# Side-chain edits in a minibinder against head completion nuclease

Target, head completion nuclease: MRWLDNHPDVKKWNSEEVVIPYFSNADGKKRRYFMDFWVLWNNGKQFLFEVKPAKETRAPIRPSQMTTAAKKRYINEAYTWSVNHDKWKATVAFAQKNDIEFRLLTENSLKKLGWKG

Starting minibinder, 69 residues: SRRLRRLLAMSERARRAYIDSFSPREQREYFSLLFRAGRFYTREGDYYLAFRYADILVYLKFSLVARAA

Backbone model:
């Protein structure tokens, strides 16, 4: 059941229609990023939401054993984290320019906002 | 580069304080340097240096997220 369709304070919303340009350091070029949701609340506030698993919103954890495999995994996770930062920084700048608030939503964030099972 | 070698030579405490003082321009410059260095040493098979630079990159990104909030 979609949280947005049932929320009493949501006036309207769209999905994958707001486009954010950013520079991808991983690819060394400009890319476009489609926002999961844009939401207009009844009080006139606008939000951009990106849904991510909670683990992708946290910095990678240093391995306790420094095997070659563990180092490689940490390096890859650090790169994934840095790529997400490129997107999020560009989105924050876009949001500030347009007087919109950007938020990352996880499974825990959705529960706190009244999402029900 | 000499800037990256300087970062590696610092104690963790000194490095963090230095990074915490970065201007937006310094943040962009060091991000680029750290990202490229980590990729380069990964390709060269030097996972010790690649790990060291990736670890510093994580701290830089963490600091940016905290300041942006």
């Amino acid at each position: 059941m979609r949280w947005l369709d049932n929320h009493p304070d949501v006036k309207k919303w769209n999905s994958e229609e707001v486009v954010i340009p950013y520079f991808s350091n991983a690819d060394g070029k400009k890319r476009r990023y489609f926002m999961d949701f844009w939401v207009l609340w009844n009080n006139g506030k606008q939000f951009l939401f990106e849904v991510k698993p909670a683990k992708e919103t946290r910095a990678p954890i240093r391995p306790s054993q420094m095997t070659t495999a563990a180092k490689k995994r940490y390096i890859n996770e650090a790169y994934t984290w840095s790529v997400n930062h490129d997107k999020w920084k560009a989105t924050v700048a876009f949001a500030q320019k347009n007087d919109i608030e950007f938020r990352l939503l996880t499974e825990n964030s959705l529960k706190k906002l009244g999402w029900k099972g | 580069s000499r800037r990256l070698r300087r970062l590696l030579a610092m104690s963790e405490r000194a490095r963090r304080a230095y990074i915490d003082s970065f201007s937006p321009r310094e943040q962009r410059e060091y991000f680029s340097l750290l990202f490229r260095a980590g990729r380069f040493y990964t390709r060269e098979g030097d996972y010790y240096l690649a790990f060291r630079y990736a670890d510093i990159l994580v701290y830089l990104k963490f600091s940016l997220v905290a300041r942006a909030a």

The site is a mostly helical surface running from target T68 to K89, flanked by loops around N25 and R62. Binder helix 4 lies along it, with A50, F51 and A54 against target I75, while helix 3 covers target N25, A26 and Y79. Binder E12 and D55 form salt bridges with target R62, and binder K61 pairs with target D86.

All structures and outcomes here are computed predictions, with no experimental check. Each candidate is compared with the parent, meaning the best design so far.

## V65E

V65E is predicted to boost binding. This helix 4 valine simply rests against target H85. Glutamate keeps that packing, hydrogen bonds to the histidine and forms a salt bridge with target K89, so it probably suits this polar patch better. The edit is carried forward.

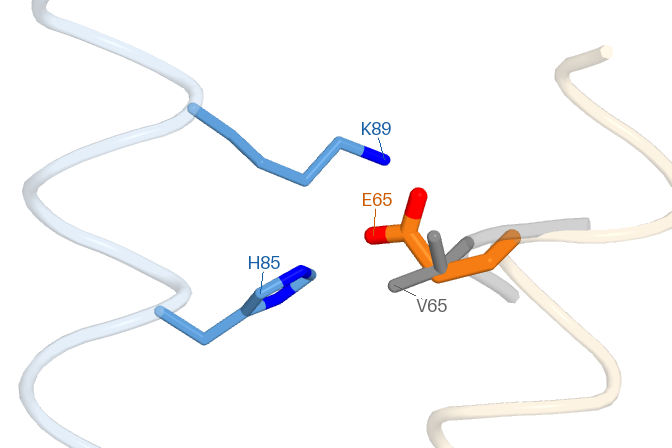
V65E beside target H85 and K89, with the old binder laid onto the new pose, the old side chain gray, the new one orange and target residues blue. Each close-up shows one of several predicted models, with close polar atoms joined by dashes; the description keeps to bonds found in a majority of the models.

## A50I

With A50I, predicted affinity decreases sharply. Binder A50 sits against target I75, and the variant cannot be placed on the target with confidence. A branched side chain may not fit where a methyl group does. The parent stays.

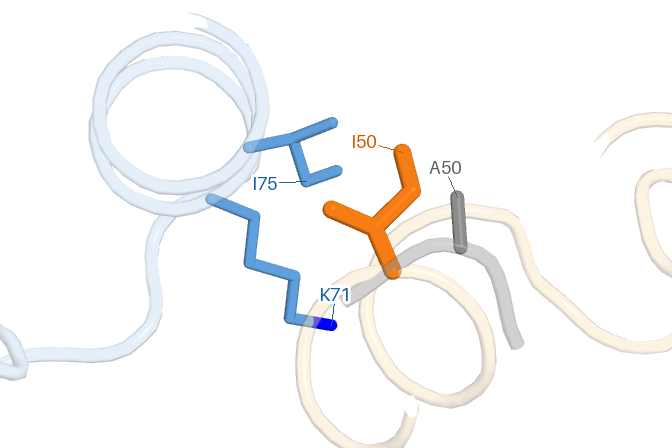
A50I laid onto the parent's pose, near target K71 and I75.

## D55V

The D55V candidate is a far poorer predicted binder and is dropped. Binder D55 forms a salt bridge with target R62 and a hydrogen bond with target Y74, and valine's side chain can do neither. That loss is a plausible cause, though there is no reliable modelled complex to inspect.

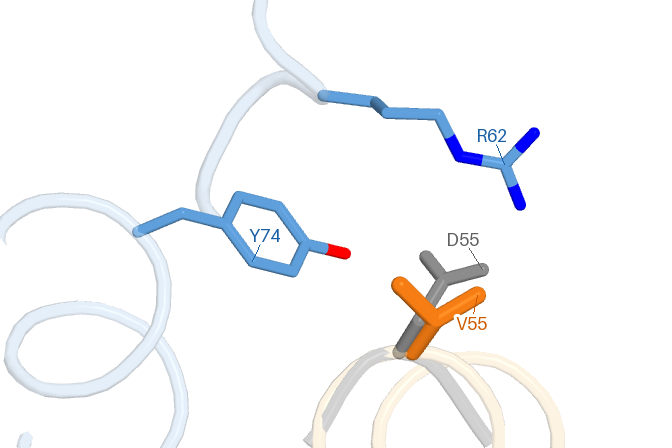
D55V laid onto the parent's pose, near target R62 and Y74.

## Y48R

Y48R leaves predicted affinity about the same. Tyrosine and arginine both only graze target K71, suggesting that this helix 4 position contributes little. A backbone hydrogen bond from binder G38 to target Y79 disappears without evident cost. The parent keeps Y48.

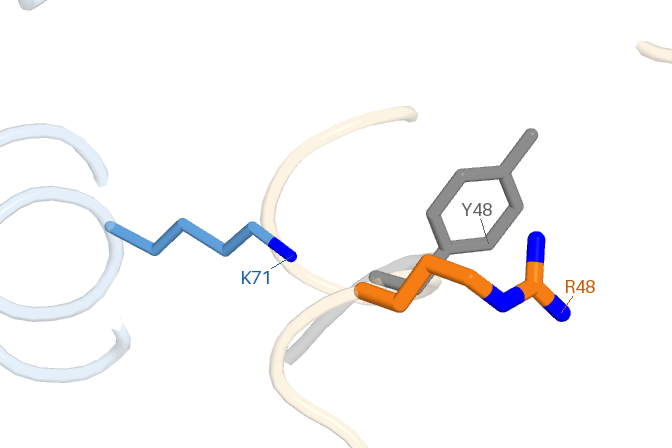
Y48R next to target K71.

## F31R and E65T

Together, F31R and E65T are predicted to impair binding. On helix 3, F31 lies against target N25 and S82; arginine keeps the former and trades the latter for a salt bridge with target D86. Binder T65 still hydrogen bonds to target H85, but loses glutamate's packing there and its salt bridge with target K89. The losses may outweigh the new charge pair, but neither edit can be blamed alone. Both are dropped.

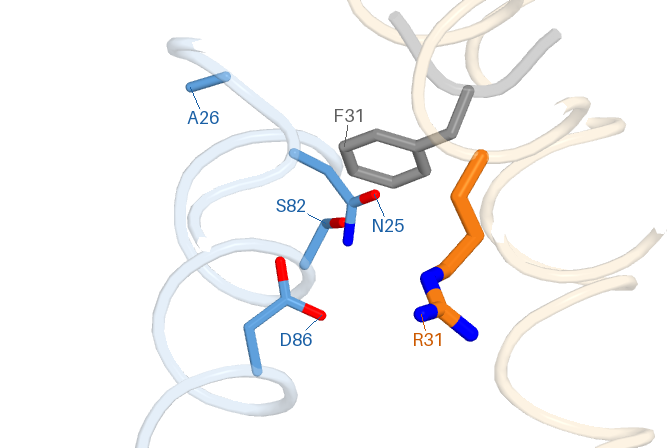
F31R among target N25, A26, S82 and D86.

## F31S and F62K

Predicted affinity increases when F31S is combined with F62K. Binder S31 retains contact with target N25 but not S82. On helix 4, K62 only brushes target A59 and W81, where phenylalanine packs in the parent.

The gains appear nearby: binder S32 hydrogen bonds to the backbone of target N25, and binder L57 and L64 meet target S82 and H85, respectively. Binder E65, meanwhile, loses its salt bridge with target K89. Removing aromatic bulk may let the helices settle differently, though the contributions of the edits cannot be separated. Both join the parent.

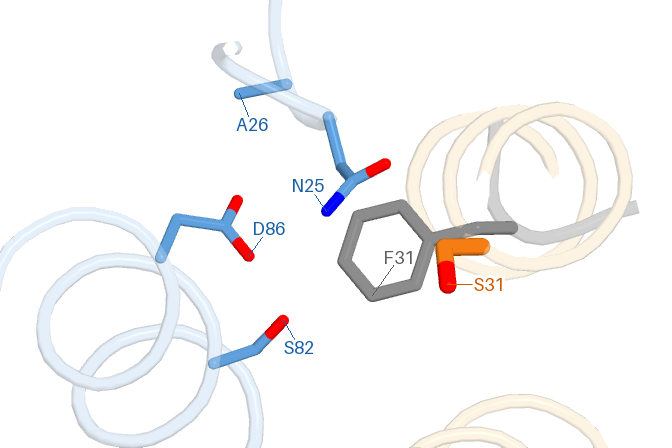
F31S among target N25, A26, S82 and D86.

## L64I

L64I makes little difference to predicted binding. Leucine lies against target H85, whereas isoleucine only skims target H85 and K89. This packing near the end of helix 4 seems dispensable, and the edit is not kept.

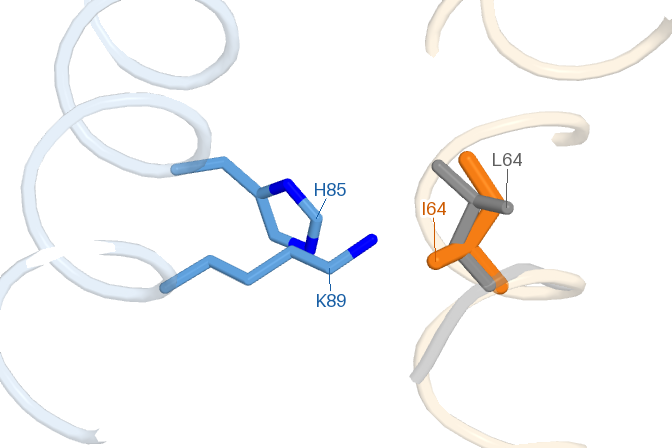
L64I beside target H85 and K89.

## R36T

Predicted affinity holds steady with R36T. This helix 3 arginine hardly reaches target A26, and threonine has no lasting contact with the target, so there is apparently little to lose. R36 stays.

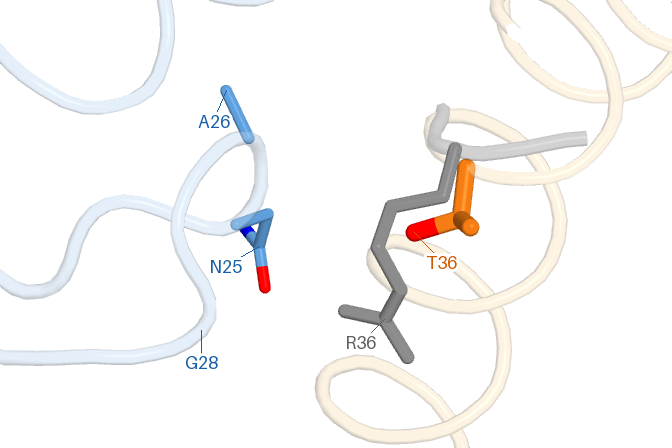
R36T near target N25, A26 and G28.

## F35H

The F35H candidate is about as good a predicted binder as the parent. Binder F35 packs against target A26, Y79 and V83. Histidine gives up V83 but adds contact with target N25 and a hydrogen bond to target S82, while binder R39 gains a hydrogen bond to the backbone of target A26. Polar contacts may offset the lost hydrophobic one. The parent retains F35.

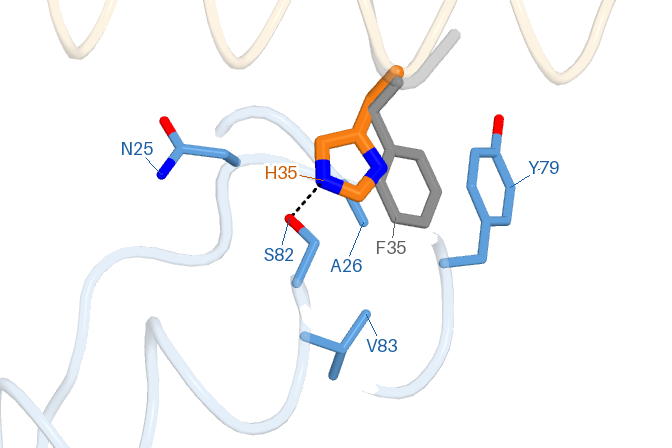
F35H among target N25, A26, Y79, S82 and V83.

## Y47I

Y47I has no clear effect on predicted affinity. Packing at this helix 4 position shifts from target T68 and K72 to K71 and K72. The hydrocarbon stretches of those lysines can plausibly accommodate an aliphatic neighbor in place of the ring. The edit is not carried forward.

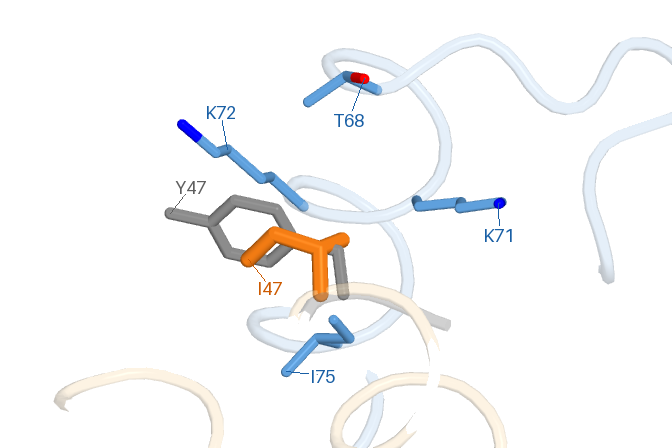
Y47I beside target T68, K71, K72 and I75.

## L57R

L57R is predicted to diminish binding greatly. Binder L57 rests against target S82, and the arginine variant yields no trustworthy binding arrangement. A long, charged side chain may be hard to bury between the helices, although there are no new contacts to confirm this. Leucine stays.

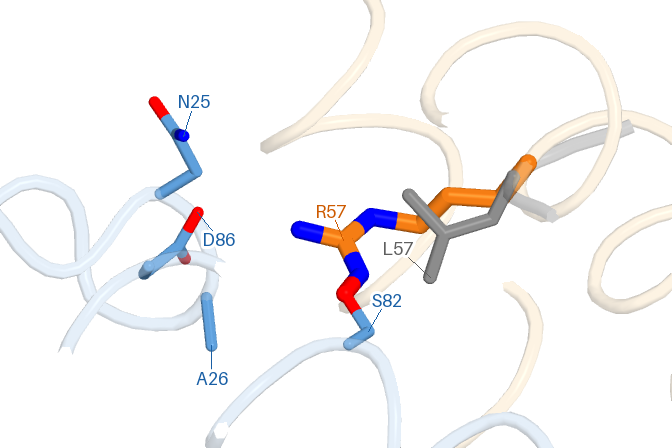
L57R near target N25, A26, S82 and D86.

## F51L

F51L gives a poorer predicted binder. Binder F51 nestles among target P63, M66, K71, Y74 and I75, and leucine reaches all but P63. Binder D55 also stops packing against target Y74. Binder E12 loses its salt bridge with target R62, though the like-charged binder R16 is no longer close to that arginine either. The larger ring probably fills the pocket better and may help hold the neighboring loop, and the parent keeps it.

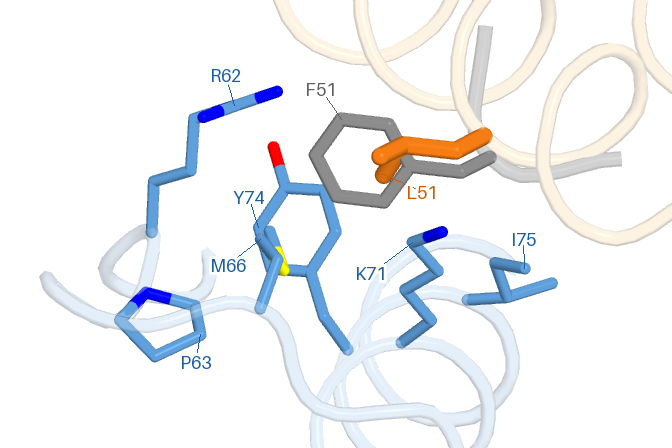
F51L among target R62, P63, M66, K71, Y74 and I75.

## F35S and Y47Q

With F35S and Y47Q together, predicted affinity decreases. Binder S35 loses the ring's packing on target A26, Y79 and V83, leaving only glancing contacts. Binder Q47 lies against target T68 and K71 and hydrogen bonds to the T68 backbone.

Among other shifts, the salt bridge from binder E12 to target R62 and the backbone hydrogen bond from binder G38 to target Y79 vanish. Losing the ring at 35 is a reasonable suspect, since histidine is tolerated, but neither edit is tested alone. Neither is kept.

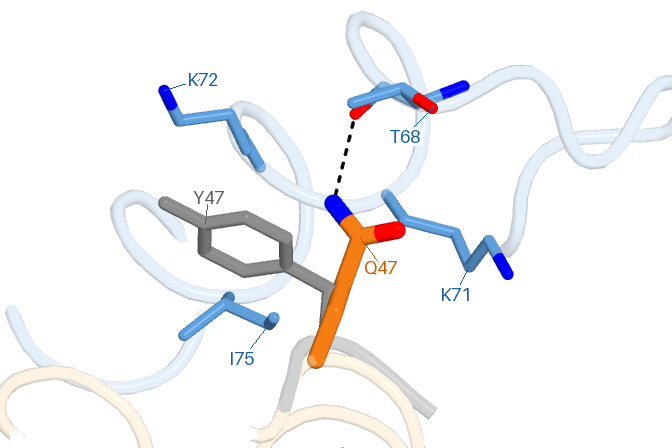
Y47Q beside target T68, K71, K72 and I75.

## R36K

R36K leaves predicted binding essentially unchanged. Lysine preserves the charge and, like arginine, only grazes target A26. Together with the threonine result, this suggests a peripheral position. The parent stays.

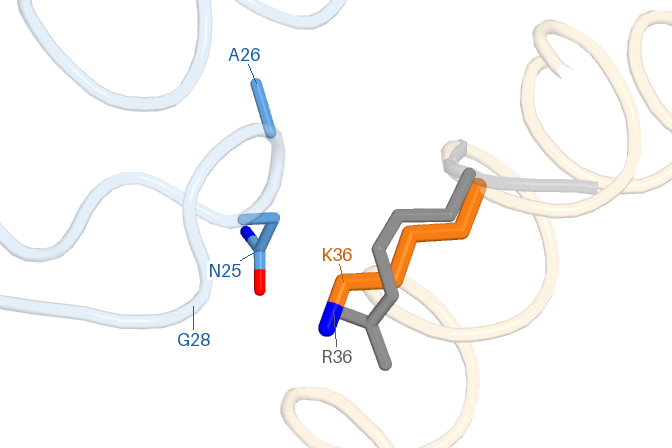
R36K near target N25, A26 and G28.

## G38I

G38I is predicted to improve binding. On helix 3, glycine offers target Y79 only a backbone hydrogen bond, whereas isoleucine packs against it. Binder R39 exchanges its own backbone hydrogen bond to Y79 for a side-chain one and also bonds to the backbone of target A26, while binder F35 gains contact with target N25. Isoleucine probably fills spare room beside the tyrosine, and replacing glycine may also steady the helix. The edit is carried forward.

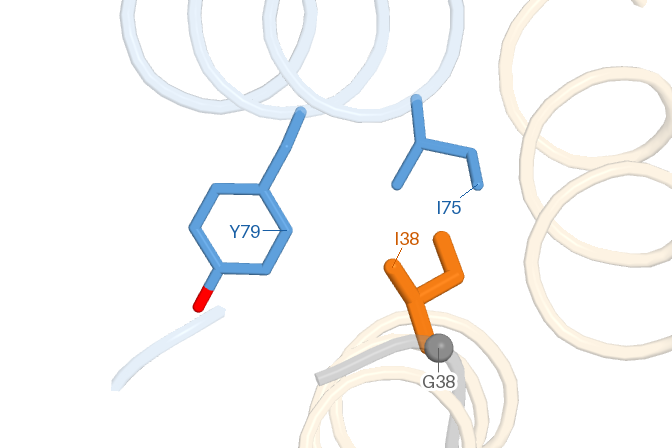
G38I beside target I75 and Y79.

## A54L

Predicted affinity decreases steeply with A54L. Binder A54 touches only target I75, while leucine also reaches target Y74, A78 and Y79. Its neighbors pay for this: binder A50 loses target I75, binder F51 shifts from target P63 to R62, and binder E12 loses its salt bridge. The extra bulk appears to disturb a close fit, even though the edited residue touches more of the target. The edit is dropped.

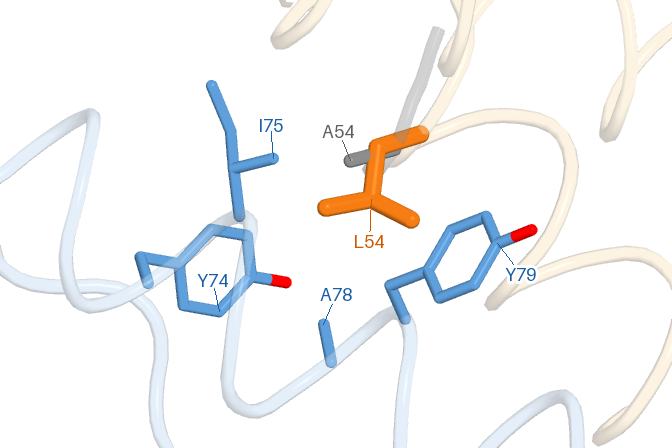
A54L among target Y74, I75, A78 and Y79.

## The resulting design and what the target wants

The best candidate carries F31S, G38I, F62K and V65E, and is a far better predicted binder than the start.

Its sequence: SRRLRRLLAMSERARRAYIDSFSPREQREYSSLLFRAIRFYTREGDYYLAFRYADILVYLKKSLEARAA

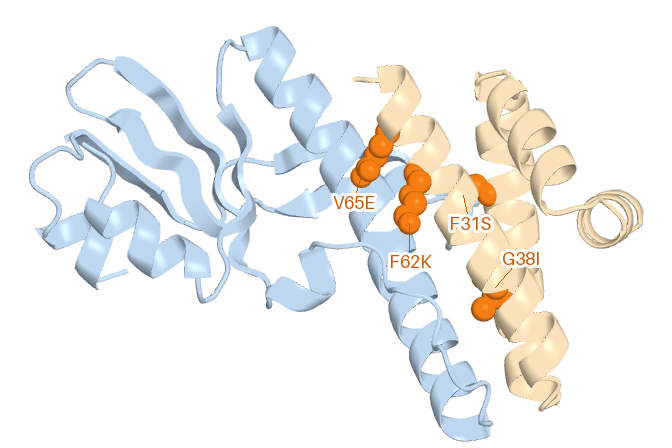
The whole final complex, with the target pale blue, the binder pale orange and the side chains that differ from the start as orange spheres.

The predictions favor a closely fitted binder helix 4: small alanines at 50 and 54 against target I75, phenylalanine at 51 in the pocket beside target P63, aspartate at 55 for target R62 and Y74, and leucine at 57 over target S82. Farther along, they favor glutamate over valine at 65, facing target H85. Binder E12 and K61 supply salt bridges and V58 adds packing, though no candidate varies them.

On binder helix 3, the predictions favor a hydrophobic side chain at 38 against target Y79, and accept either phenylalanine or histidine at 35. Binder S31 and K62 are supported only as a pair. Binder positions 36, 48 and 64 tolerate the substitutions tried, and 47 accepts isoleucine.

The binder changes to avoid, by these predictions, are added bulk at 50 or 54, a nonpolar replacement at 55, arginine at 57 and a smaller side chain at 51, along with the pairs F31R with E65T and F35S with Y47Q.